The target was a DUF4325 domain-containing protein from Flavobacteriaceae, possibly a single domain of the full protein. The site was a largely helical surface, rich in tyrosines and isoleucines, with a short strand and loop alongside.

Target sequence: MIQIELNKKYGPVISDEESKLIYDELINLIDNNKTVKLNFKDIITMSTKSAKRIFGEIYFKMKPEDFYNRIIIENASSILQEIIYDSIINYSEGENK

The binder was a 125-residue nanobody, numbered here sequentially along the chain rather than by an antibody scheme.

Starting sequence: QVQLVETGGGLVQAGGSLRLSCAASGRFFPLSTMAWFRQAPGTEREFVALIDFGGRTLYADSVKGRFVISRDNDKNMAYLQMNSLKSEDTAIYYCGAHDIFTTRKPGLEERVKYWGQGTQVTVSS

A model of the two together, with the target as the first chain:
Amino acid sequence: MIQIELNKKYGPVISDEESKLIYDELINLIDNNKTVKLNFKDIITMSTKSAKRIFGEIYFKMKPEDFYNRIIIENASSILQEIIYDSIINYSEGENK
Amino acid sequence: QVQLVETGGGLVQAGGSLRLSCAASGRFFPLSTMAWFRQAPGTEREFVALIDFGGRTLYADSVKGRFVISRDNDKNMAYLQMNSLKSEDTAIYYCGAHDIFTTRKPGLEERVKYWGQGTQVTVSS
Repeated sequence: MIQIELNKKYGPVISDEESKLIYDELINLIDNNKTVKLNFKDIITMSTKSAKRIFGEIYFKMKPEDFYNRIIIENASSILQEIIYDSIINYSEGENK
Repeated sequence: QVQLVETGGGLVQAGGSLRLSCAASGRFFPLSTMAWFRQAPGTEREFVALIDFGGRTLYADSVKGRFVISRDNDKNMAYLQMNSLKSEDTAIYYCGAHDIFTTRKPGLEERVKYWGQGTQVTVSS
């Protein structure tokens, strides 16, 4: 299992540029059959654009079985949980401006 | 707080059909993945089917082609249509709900945050 400490790598606010780095890292790990734990401890916020890039794309790229067996999201605040849920529910394939 | 209540269990002849319902309450239901598990006496609880909030489904190989899971987000309901029932399908059926933010280990059962009390399904020969 690979653990990613998001605050340690990116600080308390995830920027849109950092969301690209997070997505690229996750895709690489997923393509190499890794199990990934994302620790959101001390992450205050991120934009809807960032959440769609990370979670909207990953959630729908993976089969449900694979997502639930391989992606663990810990310690997200209730505010971040809402942002992430909305990003998945409102996800459209392709970039949004 | 999410509460799950299963209904629709009962006695049915082999080859028959039965429809289970799971009524859910709470803010998470429209966003939750709903799943059915079953447990026969003396065995471990096993995965049957799931449906995510976007309508994507997954089935255990033992029920694929015979069982159909569905959901109605407006009514906070999940359903398991069970067709061509066999004696091996006899079990207590549990509805489960999980979200993507669990702190438990990865795994279909391990991610379940809320369980119903179960409903008995008995398939007679």

All structures and outcomes below were computed, so real binding could differ.

At the start, the binder's CDR1 lay against target Tyr85 and Ile89 and reached Tyr68 and Glu82. CDR2 covered the region around Tyr59 and Pro64, along with Ile88 and Ile89, while CDR3 stretched from Tyr68 across Ile73 to Tyr85. Each trial applied swaps to the working design, the best one so far, and was compared with it.

## Trial 1: L58V, I100F, K105L

With L58V in CDR2 and I100F and K105L in CDR3, the nanobody was predicted to bind much more tightly. Lys105 had only grazed target Ile72, whereas Leu105 packed against Glu65, Tyr68 and Asn69 and made a backbone-to-backbone hydrogen bond with Tyr68. Phe100 kept target Phe67 and Tyr68 but traded Ile73 and Tyr85 for Ile88. Val58 added target Pro64 to the existing Glu65 contact.

The pose also shifted. Target Tyr68 lost binder Thr33 and His98 but gained Thr103 and a hydrogen bond from Asp52, and binder Phe53 left target Tyr59. Better nonpolar packing around Tyr68 plausibly helped, though no single swap could be credited. This became the working design.

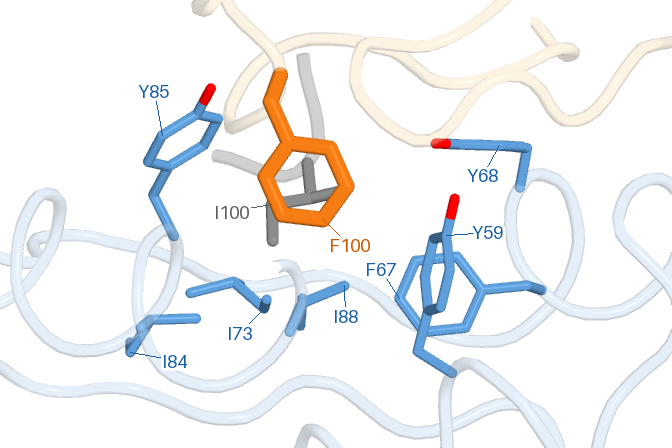
I100F near target Phe67, Tyr68, Tyr85 and Ile88, with the old side chain gray, the new one orange and target residues blue. Here and below, any dashes link polar atoms that lie close in one sampled model; only those that persist from model to model count as bonds in the text.

## Trial 2: H98L

H98L, in CDR3, was predicted to make binding far weaker. His98 no longer had a steady target contact, yet the leucine variant could not be docked with confidence. The contacts did not explain this, and the swap was dropped.

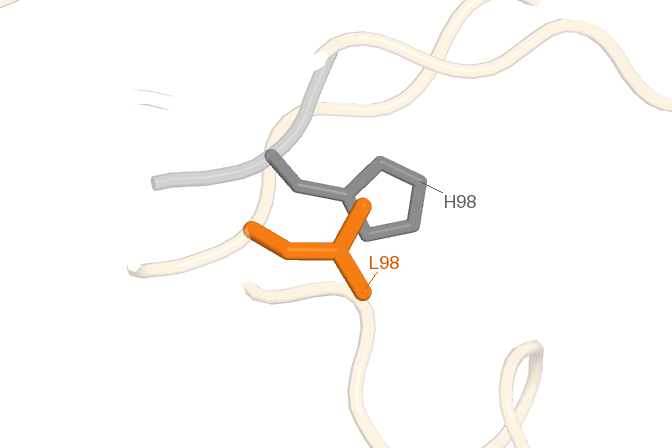
H98L, with no target residue near enough to draw.

## Trial 3: L105T, P106S

The CDR3 pair L105T and P106S gave a design predicted to bind much more weakly, with no reliable pose. Leu105 had rested on target Glu65, Tyr68 and Asn69, and Pro106 on Asn69. Threonine offers less nonpolar surface, and replacing proline loosens the backbone, so either could have unsettled the neighboring hydrogen bond to Tyr68. Neither was kept.

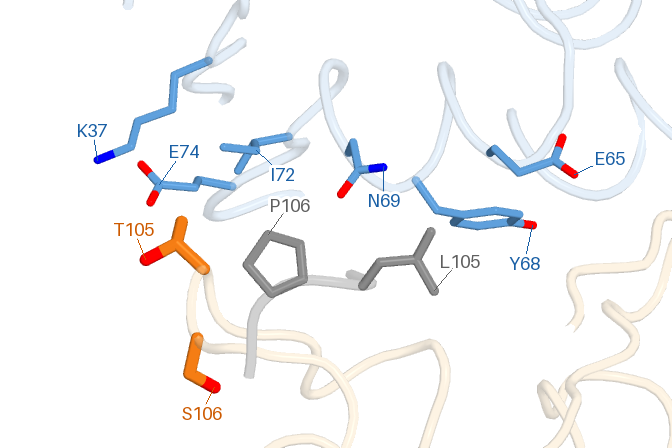
L105T and P106S laid onto the earlier pose, near target Glu65, Tyr68, Asn69 and Ile72.

## Trial 4: L31N, F53V, L105K

Combining L31N in CDR1, F53V in CDR2 and L105K in CDR3 sharply weakened predicted binding and left the pose uncertain. Leu31 had touched target Tyr85, Phe53 had covered Tyr85, Ile88 and Ile89, and Leu105 had lain against Tyr68. Each swap made a hydrophobic contact residue smaller or more polar, so the loss could have come from any of them. The working design stayed as it was.

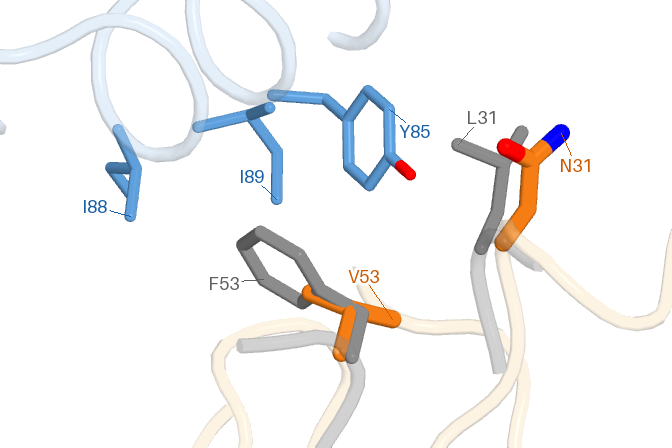
F53V and L31N laid onto the earlier pose, beside target Tyr85, Ile88 and Ile89.

## Trial 5: F53Y, G54S, F100W

The variant carrying F53Y, G54S and F100W was predicted to bind far more weakly and was discarded. No dependable pose emerged. Phe53 and Phe100 had both packed on target Ile88, while Gly54 just brushed Tyr59. All the replacements were larger, so crowding was one possible cause. Serine may also have restricted a CDR2 turn that needed glycine's flexibility.

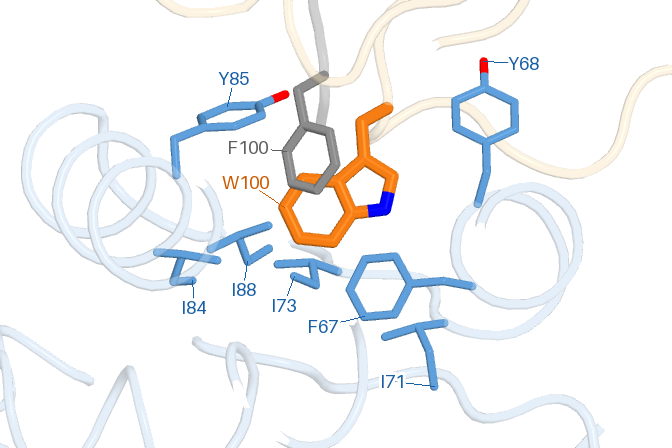
F100W among target Phe67, Tyr68, Ile73, Tyr85 and Ile88.

## Trial 6: H98L, R111N

H98L together with R111N, both in CDR3, was predicted to bind more tightly, and the pair entered the working design. Neither position touched the target steadily before or after, so the contacts offered no explanation. Since H98L alone had fared badly, Asn111 evidently made the difference when Leu98 was present, perhaps by changing how the loop sat on the nanobody. R111N was not tried alone.

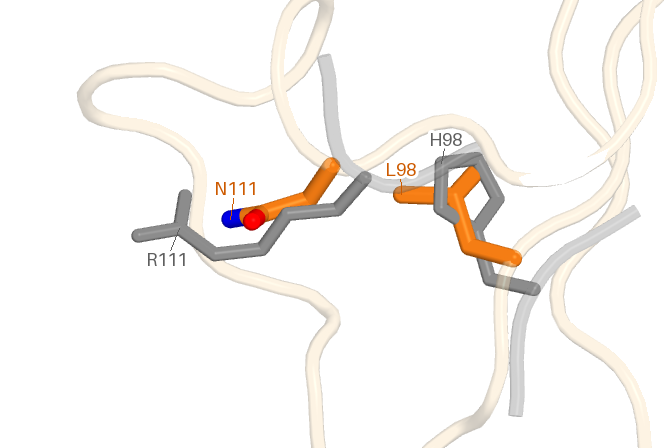
H98L and R111N, with no target residue close enough to show.

## Trial 7: R56S, L105V

Predicted binding became much weaker with R56S in CDR2 and L105V in CDR3, and the model found no convincing pose. Arg56 had hydrogen-bonded to the backbone of target Tyr59 and Met62 while packing on Tyr59 and Pro64. Serine was probably too short to do the same, and valine may not have matched leucine's reach across target Glu65, Tyr68 and Asn69. Both were rejected.

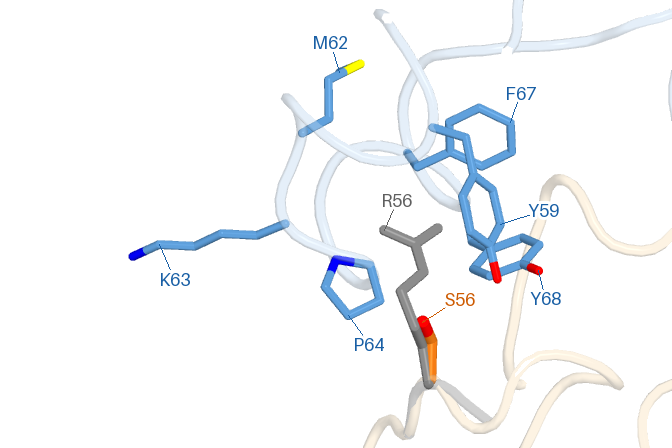
R56S laid onto the earlier pose, near target Tyr59, Met62, Lys63 and Pro64.

## Trial 8: R56F, F101H

With R56F and F101H, the design was predicted to bind far more weakly, again without a trustworthy pose. Phenylalanine at 56 had bulk but no side-chain donors for the target backbone. In CDR3, Phe101 had nestled against target Ile73, Gln81, Ile84 and Tyr85, a mostly nonpolar patch likely to suit the smaller, more polar histidine less well. The effects could not be separated, and neither swap was retained.

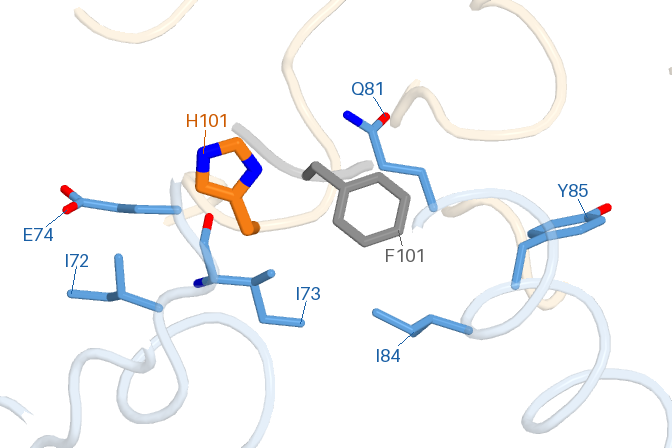
F101H beside target Ile73, Gln81, Ile84 and Tyr85.

## Trial 9: F53K

F53K on its own caused a large drop in predicted binding and was set aside. The variant could not be placed reliably. Phe53 had spread its ring over target Tyr85, Ile88 and Ile89, and lysine would bring a flexible, charged chain to that greasy helix face. This isolated swap suggested that position 53 needed hydrophobic bulk.

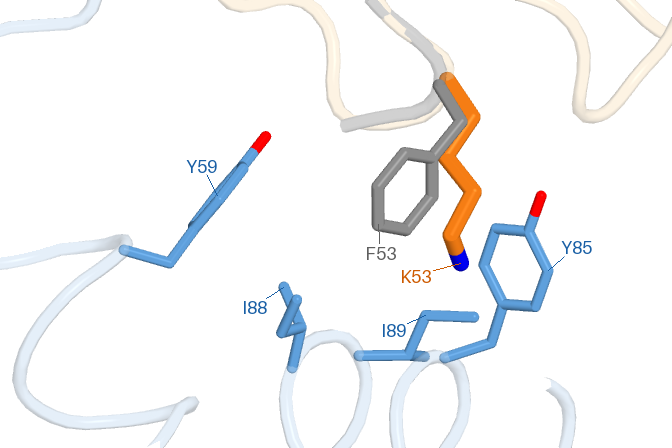
F53K laid onto the earlier pose, near target Tyr59, Tyr85, Ile88 and Ile89.

## Trial 10: D52N, D99N

The amide swaps D52N in CDR2 and D99N in CDR3 were predicted to weaken binding greatly, leaving no clear pose. Asp52 had hydrogen-bonded to target Tyr59 and Tyr68 and packed against both. A carboxylate accepts bonds from tyrosine hydroxyls more strongly than an amide does, which could explain the loss. Asp99 had no steady target contact, but a role in shaping its loop remained possible. Both aspartates stayed.

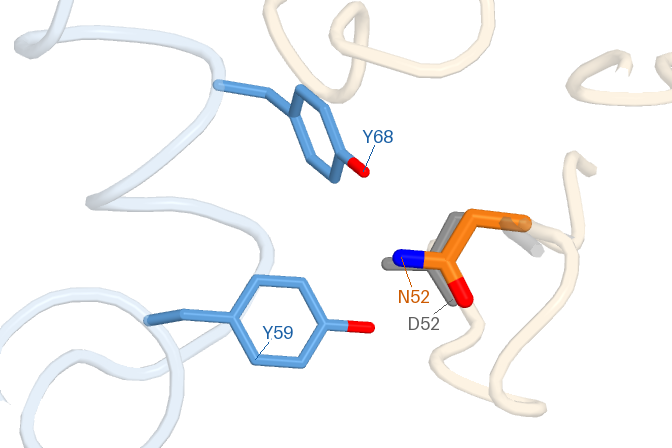
D52N laid onto the earlier pose, by target Tyr59 and Tyr68.

## Trial 11: L31N, F101R

The nanobody with L31N and F101R was predicted to bind much more weakly, and its placement was unresolved. In the working design, Leu31 packed on target Tyr85 and hydrogen-bonded to it through its own backbone, while Phe101 also touched that tyrosine. Asparagine would thin the nonpolar cover, and arginine would put a charge against target Ile73 and Ile84. Either could have hurt, and neither went forward.

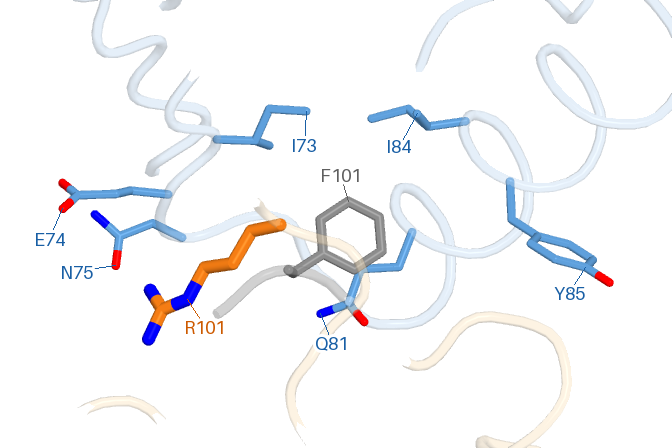
F101R near target Ile73, Glu74, Gln81, Ile84 and Tyr85.

## Trial 12: F53L, R56I

Predicted binding was far weaker after the CDR2 swaps F53L and R56I, with no credible pose. Leucine kept position 53 hydrophobic but lacked the broad ring that had covered target Tyr85, Ile88 and Ile89. Isoleucine could not reproduce arginine's hydrogen bonds to the backbone of target Tyr59 and Met62. Hydrophobicity alone seemed insufficient at one or both positions, and the working design was unchanged.

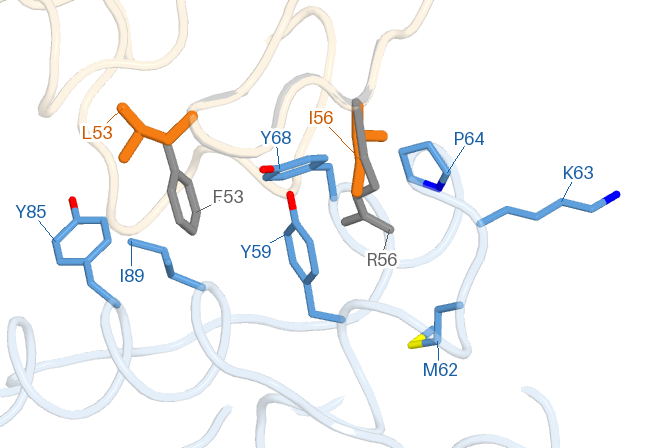
F53L and R56I laid onto the earlier pose, near target Tyr59, Met62, Pro64, Tyr85 and Ile89.

## Trial 13: E110D

The CDR3 swap E110D was predicted to make the nanobody bind more tightly and was carried forward. Neither glutamate nor aspartate made a steady target contact, so the interface did not account for the gain. The shorter side chain, with the same charge, may have favored a useful loop conformation.

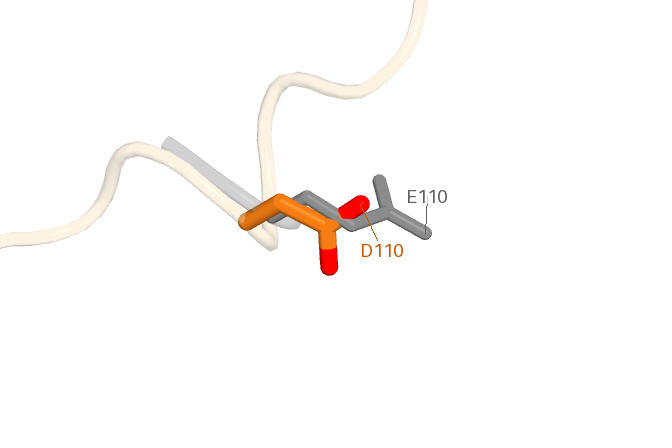
E110D, with no target residue within drawing range.

## Trial 14: F101Y

F101Y was predicted to bind much more weakly, despite adding only a hydroxyl. Tyr101 still met target Ile73 and Gln81 but lost phenylalanine's contacts with Ile84 and Tyr85. Neighboring Phe100, which by then also touched target Tyr85, lost that contact too. The patch apparently had no good place for a polar tip, consistent with the histidine and arginine variants. Phe101 was retained.

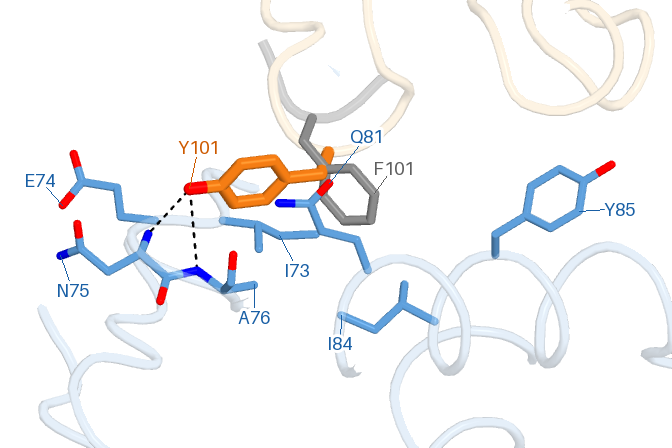
F101Y among target Ile73, Gln81, Ile84 and Tyr85.

## Trial 15: L31I, V58I

With L31I and V58I, the design was predicted to bind more weakly and was not adopted. Ile31 still packed on target Tyr85, and Ile58 still met Pro64 and Glu65. The unchanged partners did not explain the decline, though altered branching or extra bulk may have fitted less well.

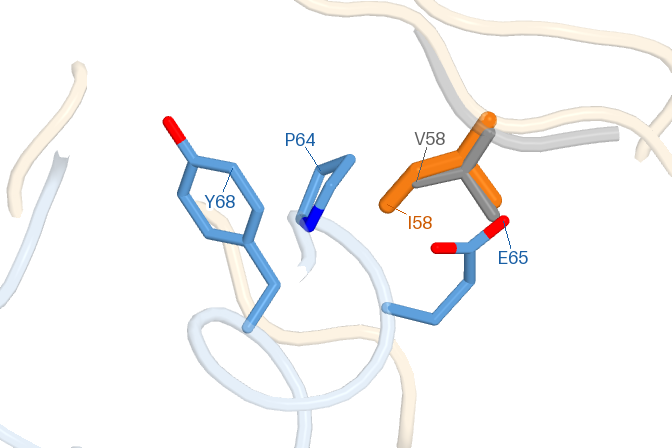
V58I next to target Pro64, Glu65 and Tyr68.

## Trial 16: D52T

D52T alone made predicted binding far weaker and left the pose in doubt. Threonine's single neutral hydroxyl was probably a poor substitute for the carboxylate bridging target Tyr59 and Tyr68. This tied a loss directly to position 52 and agreed with the asparagine variant, so Asp52 stayed.

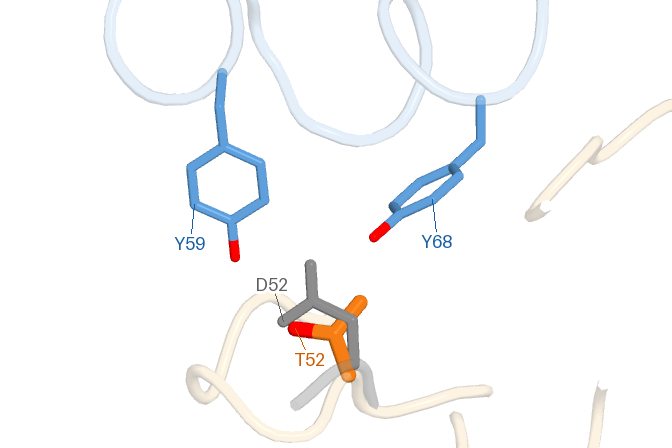
D52T laid onto the earlier pose, beside target Tyr59 and Tyr68.

## Trial 17: D52P, F53Y, F100R

The combination of D52P, F53Y and F100R was predicted to bind much more weakly, with no settled pose, and was rejected. Proline removed the carboxylate that had held target Tyr59 and Tyr68, and tyrosine added a hydroxyl to the ring that had faced Ile88 and Ile89. Arginine replaced Phe100, by then surrounded by target Tyr59, Phe67, Tyr68, Tyr85 and Ile88. Any of these could have disrupted the interface.

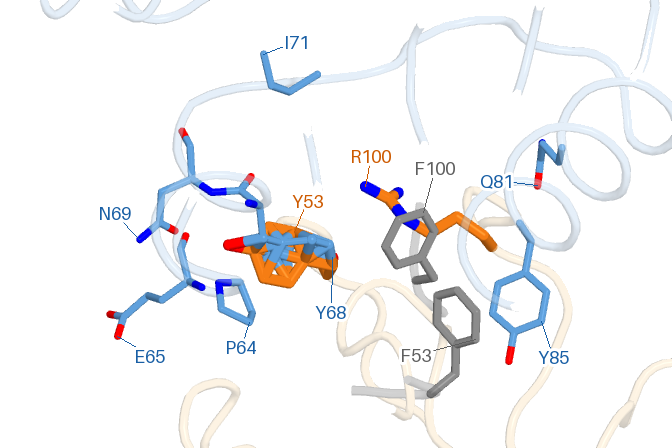
F100R and F53Y, shown with target Glu65, Tyr68, Asn69, Gln81 and Tyr85.

## What the target wants

The best design came from trial 13 and carried L58V, H98L, I100F, K105L, E110D and R111N. It was predicted to bind much more tightly than the starting nanobody, with a confidently modelled interface.

Final sequence: QVQLVETGGGLVQAGGSLRLSCAASGRFFPLSTMAWFRQAPGTEREFVALIDFGGRTVYADSVKGRFVISRDNDKNMAYLQMNSLKSEDTAIYYCGALDFFTTRLPGLEDNVKYWGQGTQVTVSS

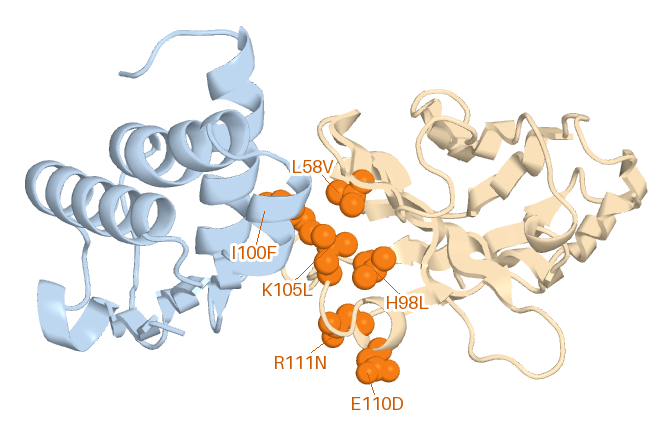
The whole final complex, with the target pale blue, the binder pale orange and side chains that differ from the start as orange spheres.

The predictions favored a hydrophobic center built from binder Phe53, Phe100 and Phe101, covering target Phe67, Ile73, Ile84, Tyr85, Ile88 and Ile89. Leu31 and Val58 supplied nonpolar contacts at the edges. Leu105 lay against target Tyr68 and bonded to its backbone, with binder Thr103, Arg104 and Pro106 packing on Tyr68, Ile72 and Asn69, respectively.

The favored polar anchors were a carboxylate at binder position 52, for target Tyr59 and Tyr68, and a long hydrogen-bond donor at 56, for the backbone of Tyr59 and Met62. Single swaps supported Asp52, Phe53 and Phe101 most directly, while the other contact preferences rested on combined swaps. Away from the interface, the predictions favored Asp110, and Leu98 only alongside Asn111.

They argued against charges or polar tips on the central rings, smaller side chains at 53, 56 or 105, and losing the charge at 52. On this surface, even one added hydroxyl at position 101 was predicted to be costly.